Biochemist: A lone phenylalanine stands out in this site on the CheY-P phosphatase CheX from Planctomycetota.

The target is: MDSSSITPFVQSTSNVFEMMLQLPVTVGKPELKKEPEPAHDVSGIIGLSGDIEGLVVVSFPTSTAERAVSLFTGETLEATNPDFADAIGELVNMISGGAKAQFEGKSIQISVPSVVVGTGHTVFGKKDMKGVTIPCSCDIGEFSVEVSMVEWVNATAA

The starting minibinder, which takes all the mutations, is: MRIREPTPEEADEVRDYIRRNPPRVRPRDPLAIIELAVEETEDEIIRYIIIRVAADPDDPTRRMDIYILLRR

Predicted starting complex, target first:
Amino acid sequence: MDSSSITPFVQSTSNVFEMMLQLPVTVGKPELKKEPEPAHDVSGIIGLSGDIEGLVVVSFPTSTAERAVSLFTGETLEATNPDFADAIGELVNMISGGAKAQFEGKSIQISVPSVVVGTGHTVFGKKDMKGVTIPCSCDIGEFSVEVSMVEWVNATAA
Amino acid sequence: MRIREPTPEEADEVRDYIRRNPPRVRPRDPLAIIELAVEETEDEIIRYIIIRVAADPDDPTRRMDIYILLRR
């Protein structure tokens, strides 16, 4: 998996956390995903199409997600509240938009986010996607960014 | 991956599982479709939720699938 396809999402996640939540992010070592494994408790999911076909999952333990939502909205929302999922979706949408801006010279479409709340779920795309999990941490807790892509689809010739 | 539509009995089992131990799935795409699916393996039937969303928000005729694996 090419680092140029991963860096925009990791950088955007760091940017959004720092700008919107006032949280510097420590980015860990990317790990190749060999098998589907459970996400944390809360996932924001975006799909990629066009020159890149893939899936991005930002995944949080419940405690990290609740703290992030509290910082983002100024309100304490429990994970069962529909407004909690809406807040996670808005945060992930900002991450996707920031990442899209970094794919200069590529035609990439980004789906509207989907949010999954519940322990023990695993998120994946088609079986021919290869994935990398990037562990992240900040002052409110740990989380992860997972990027999965079909083996590089021939980008539109320049 | 050999994912197929569930039988009526399999679909009922998945819906019962979700009711008792829900991963709550909230697509923000207003045209999203949520479907149940199964994959038959040598040892077990694996159960999924599929979220079908517009791959491009400006072209709802093109869809992509997001798979949520359900574990017991």
């Amino acid at each position: 998996m090419d680092s140029s396809s991963i860096t925009p999402f990791v950088q955007s996640t760091s940017n959004v956390f720092e700008m919107m939540l006032q949280l510097p992010v420590t980015v860990g070592k990317p790990e190749l995903k060999k098998e589907p494994e459970p996400a944390h408790d809360v996932s924001g999911i975006i799909g990629l199409s066009g020159d890149i076909e893939g899936l991005v999952v930002v995944s949080f333990p419940t405690s990290t997600a609740e703290r992030a939502v509290s910082l983002f909205t100024g309100e304490t929302l429990e994970a069962t509240n529909p407004d909690f999922a809406d807040a996670i979706g808005e945060l992930v949408n900002m991450i996707s938009g920031g990442a899209k801006a970094q794919f200069e010279g590529k035609s990439i479409q980004i789906s509207v986010p989907s949010v999954v709340v519940g322990t023990g779920h695993t998120v994946f795309g088609k079986k021919d996607m290869k994935g990398v999990t990037i562990p992240c941490s900040c002052d409110i807790g740990e989380f992860s960014v997972e990027v999965s892509m079909v083996e590089w689809v021939n980008a539109t010739a320049a | 991956m050999r994912i197929r539509e569930p039988t009526p009995e399999e679909a009922d089992e998945v819906r019962d599982y979700i009711r008792r131990n829900p991963p709550r799935v909230r697509p923000r795409d207003p045209l999203a479709i949520i479907e149940l699916a199964v994959e038959e393996t040598e040892d077990e039937i694996i159960r999924y939720i599929i979220i079908r969303v517009a791959a491009d928000p400006d072209d709802p005729t093109r869809r992509m699938d997001i798979y949520i694996l359900l574990r017991r």

Structural biologist: That is target F124, on one of the strands the binder pairs with. All structures and binding outcomes here are computed, with no measurement behind them.

Biochemist: Is predicted binding lower or higher after I51M and V53N?

Structural biologist: Much lower. Both original residues, in the binder's third strand, graze target S114, and V53 also brushes target S111. The mutant cannot be placed reliably, and such light contacts don't explain why.

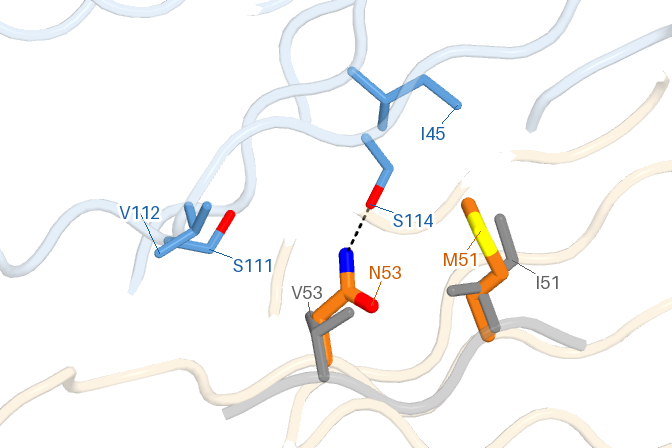
V53N and I51M near target S111, V112 and S114, with old side chains gray, new ones orange and target residues blue. The close-ups each come from a single predicted structure, whose polar contacts are dashed; the text goes by what most predictions agree on, which may be fewer bonds.

Biochemist: What's the outcome of R28F with M64Y?

Structural biologist: A large predicted reduction. Binder loop residue R28 makes a salt bridge and a hydrogen bond with target D86, while fourth-strand M64 rests on target G47. No dependable pose remains. Phenylalanine cannot supply those polar bonds, but either mutation could be responsible.

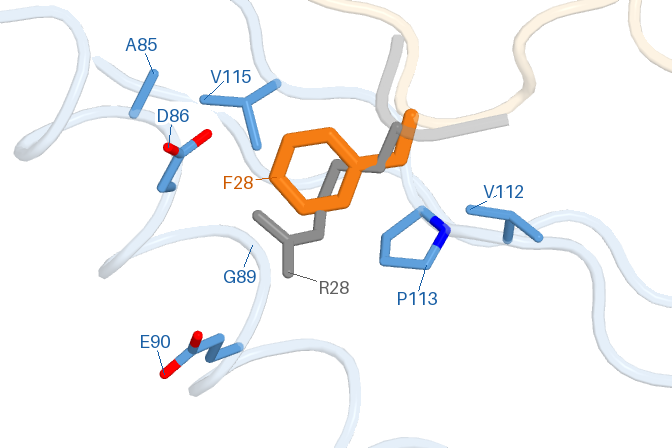
R28F near target D86, G89 and P113.

Biochemist: Would D65A with L69S be worth keeping?

Structural biologist: No, predicted binding declines sharply, leaving the pose uncertain. In the binder's fourth strand, D65 skims target G125, and L69 lies against target T122, pairing backbones with it. Serine may be too small to cover that threonine.

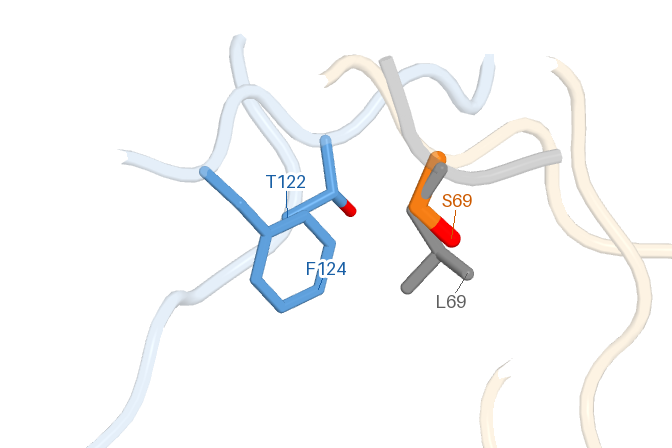
L69S near target T122 and F124.

Biochemist: Do P23T, R24L and A55H improve recognition?

Structural biologist: No, modelled recognition worsens. Binder T23 reaches target T80, L24 keeps the backbone bond to target V117, and H55 adds a hydrogen bond to target S49. Binder V25 loses target V116, but with so much gained, the contacts leave the decline unexplained.

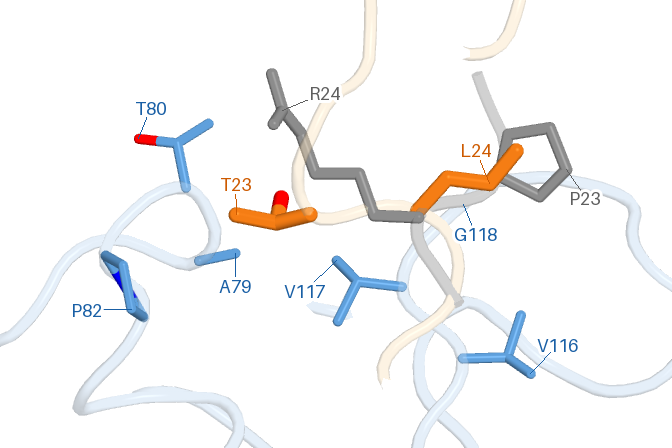
R24L and P23T near target T80, V116 and V117.

Biochemist: Which binds more strongly, the M1L and R26D mutant or the running best?

Structural biologist: The running best, still the start, by a wide predicted margin. Binder M1 touches target F124, and first-strand R26 leans on target A85. The mutant has no trustworthy placement; perhaps aspartate is repelled by nearby target D86.

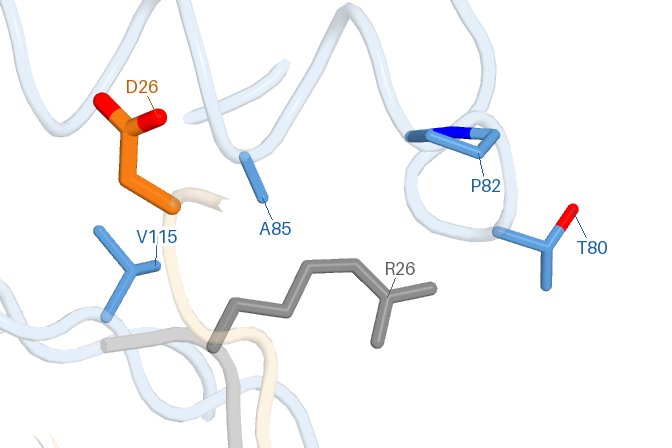
R26D laid onto the earlier pose, near target P82, A85 and V115.

Biochemist: Is binding lower or higher after I51L, M64E and I66L?

Structural biologist: Far lower in the prediction, with no settled pose. Binder I51 is peripheral, but M64 covers target G47 and I66 covers target I45 and L55. A charge on this nonpolar patch may be costly, as may the reshaped side chains.

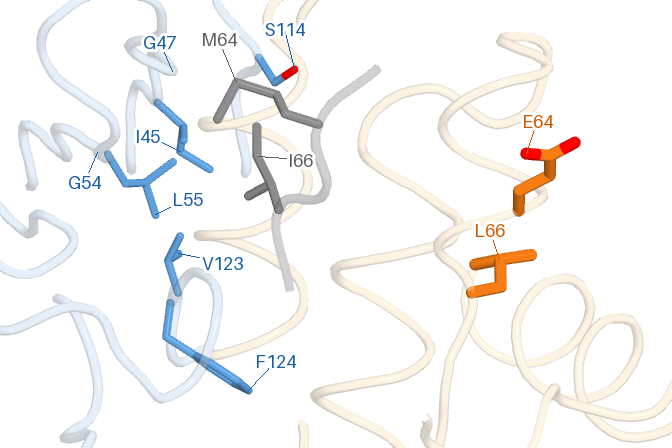
I66L and M64E laid onto the earlier pose, near target I45, G47 and L55.

Biochemist: What comes of P22G with L69M?

Structural biologist: A large predicted improvement, making this the running best. Binder G22 gives up faint loop contacts, M69 retains the packing and backbone bond with target T122, and I68 gains target H121. Flexible methionine may fit better, or glycine may relax the loop before the first strand.

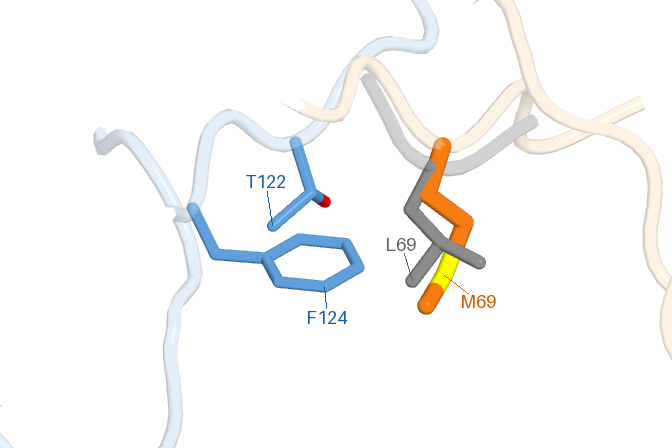
L69M near target T122 and F124.

Biochemist: Would P23I and R24I be worth adopting?

Structural biologist: Yes, predicted binding improves, and both carry forward. Binder I24 keeps the backbone bond to target V117 and now rests on target T80, although positions 23 and 25 lose their packing against target V116. Isoleucine favors strands and may suit the threonine's methyl group.

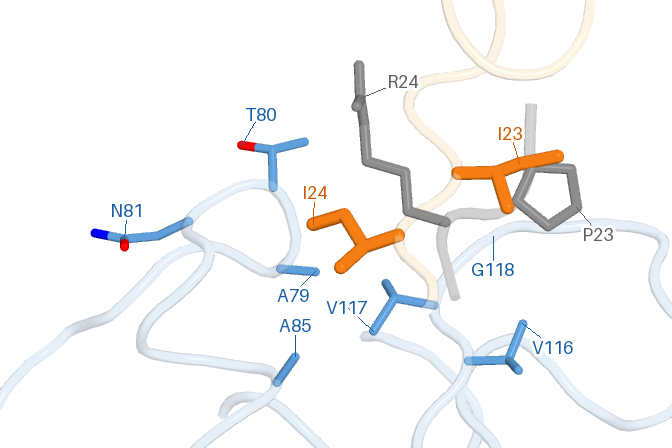
R24I and P23I near target T80, V117 and G118.

Biochemist: Do M1G, I34V and V53Q confer improved recognition?

Structural biologist: Yes, computed recognition improves, giving a new running best. Binder Q53 hydrogen-bonds to the backbone of target V112, whereas valine only grazed that strand. Binder D29 also meets target V112 and V25 regains target V116, though A55 loses its bond to target S49. Neither G1 nor V34 holds a steady contact, so glutamine's reach is a plausible, unproven cause.

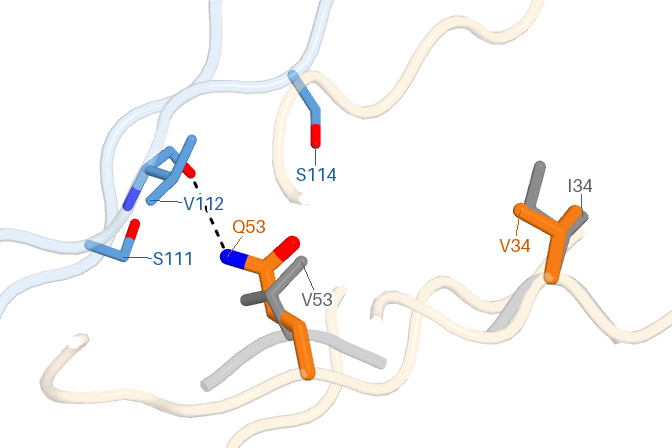
V53Q and I34V, shown with target S111, V112 and S114.

Biochemist: How does I23Y with A54D rank against the running best?

Structural biologist: They look equivalent in predicted binding, so neither mutation is kept. Binder Y23 lies on target G118 and bonds to the backbone of target T119, while D54 makes no steady contact. Losing binder Q53's hydrogen bond and E39's salt bridge to target K127 may offset the gains.

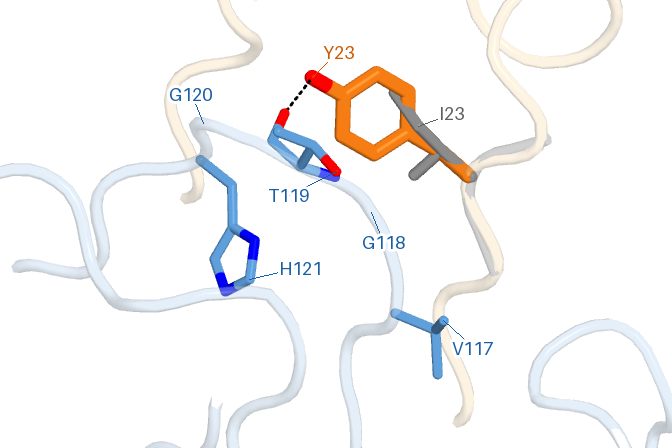
I23Y near target G118 and T119.

Biochemist: Is binding lower or higher with D29Y, E39Q and D56L?

Structural biologist: It is predicted to be lower. Binder Y29 only brushes target V112, neutral Q39 in the second strand loses target K127, and loop position 56 trades target Q109 for S49. Binder R28 also loses hydrogen bonds to target D86 and P113, suggesting its loop is disturbed.

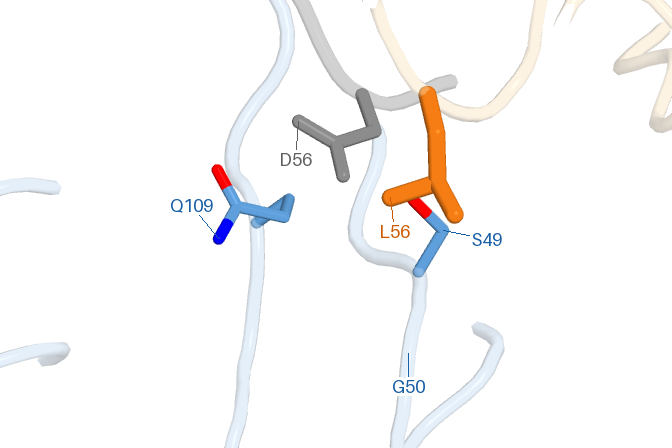
D56L near target S49 and Q109.

Biochemist: What's the outcome of P27F, A55Y and P57M?

Structural biologist: A steep reduction in modelled binding. Binder Y55 gains packing against target L48 and S49, but F27 hardly reaches the target and M57 has no lasting contact. Binder R28 loses its backbone bond to target P113. The rigid prolines may have been holding these segments in shape.

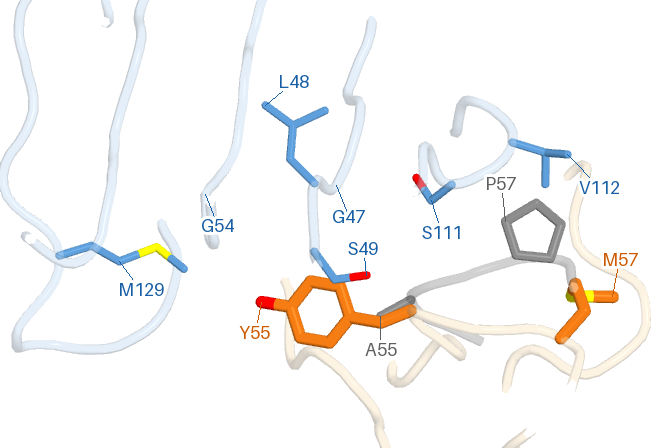
A55Y and P57M near target L48, S49 and V112.

Biochemist: Would you keep R28F with I68W?

Structural biologist: No, expected binding falls greatly. Binder F28 still pairs backbones with target P113 but loses arginine's hydrogen bond to the backbone of target D86. In the fourth strand, W68 adds target V117 to V116 and H121. Aromatic packing may not replace that polar bond, or tryptophan may be too bulky.

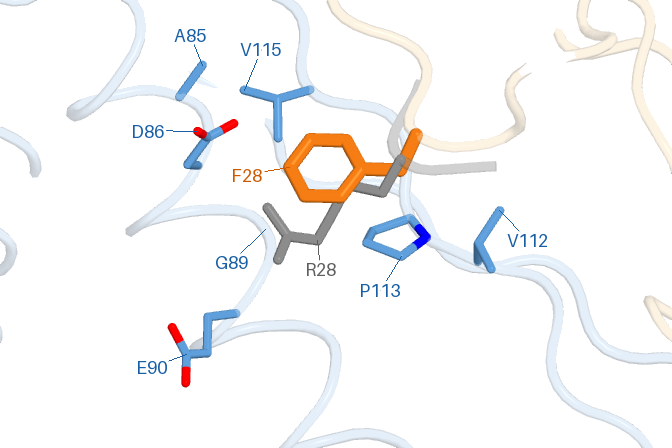
R28F near target D86, V112 and P113.

Biochemist: Do I68M and M69T improve recognition?

Structural biologist: No, predicted recognition is much worse. Binder M68 still touches target V116 and H121. T69 keeps its backbone bond, but its packing shifts from target T122 to F124. As with serine, a short polar side chain may cover target T122 poorly, though neither mutation appears alone.

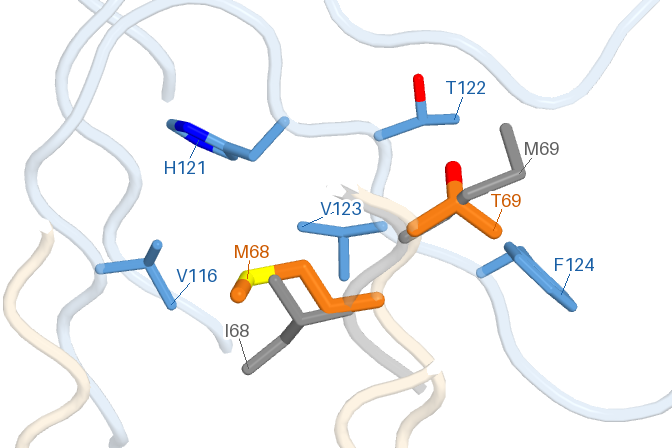
M69T and I68M near target H121, T122 and F124.

Biochemist: Rank I24T, D29N and Q53K together against the running best.

Structural biologist: The running best is predicted to bind more strongly. Binder K53 adds hydrogen bonds to target S111 and S114, but T24 loses target T80 and N29 loses target V112. The extra polar bonds apparently don't repay the lost packing.

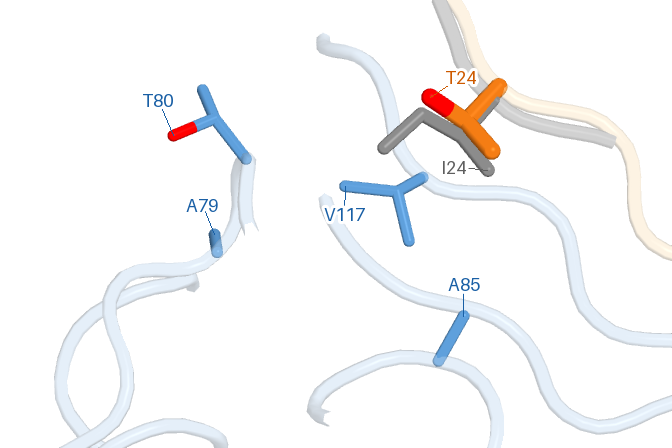
I24T near target T80 and V117.

Biochemist: Is binding lower or higher after I24V, R28H and D29Y?

Structural biologist: Much lower, as modelled. Binder V24 loses target T80. H28 joins Y29 against target V112, abandoning arginine's contacts with target D86, G89, E90 and P113. Histidine probably cannot bridge the target's helix and strand as arginine does.

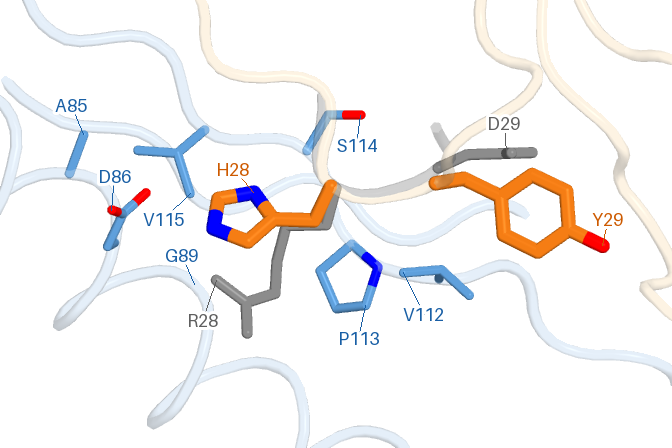
R28H and D29Y near target D86, V112 and P113.

Biochemist: Which design is best overall?

Structural biologist: The one carrying M1G, P22G, P23I, R24I, I34V, V53Q and L69M. It is predicted to bind far better than the start, with a confidently modelled interface.

Its sequence is: GRIREPTPEEADEVRDYIRRNGIIVRPRDPLAIVELAVEETEDEIIRYIIIRQAADPDDPTRRMDIYIMLRR

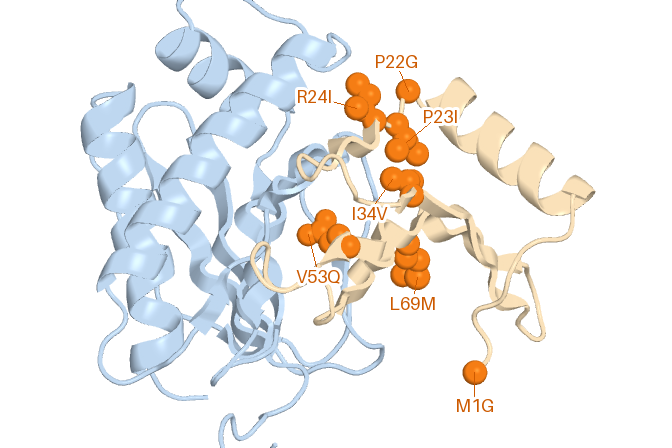
The final complex, with the target pale blue, the binder pale orange and side chains changed from the start as orange spheres.

Biochemist: What does this target want from a binder?

Structural biologist: The predictions favor backbone pairing along two strands: binder positions 24, 26 and 28 with target V117, V115 and P113, and binder 67 and 69 with target F124 and T122. They also favor hydrophobic cover: I24 on target T80, V25 and I68 on target V116, M64 and I66 on the patch around target G47, Y48 and Y67 on target F124, and M69 on target T122. The preferred polar residues are arginines at binder 26 and 28, near acidic target D86, and glutamine at 53, reaching target V112.

They disfavor replacing binder R28, P27 or P57, putting acids at 26 or 64, and shortening 24 or 69. Since every mutant combines mutations, each of these preferences remains an inference.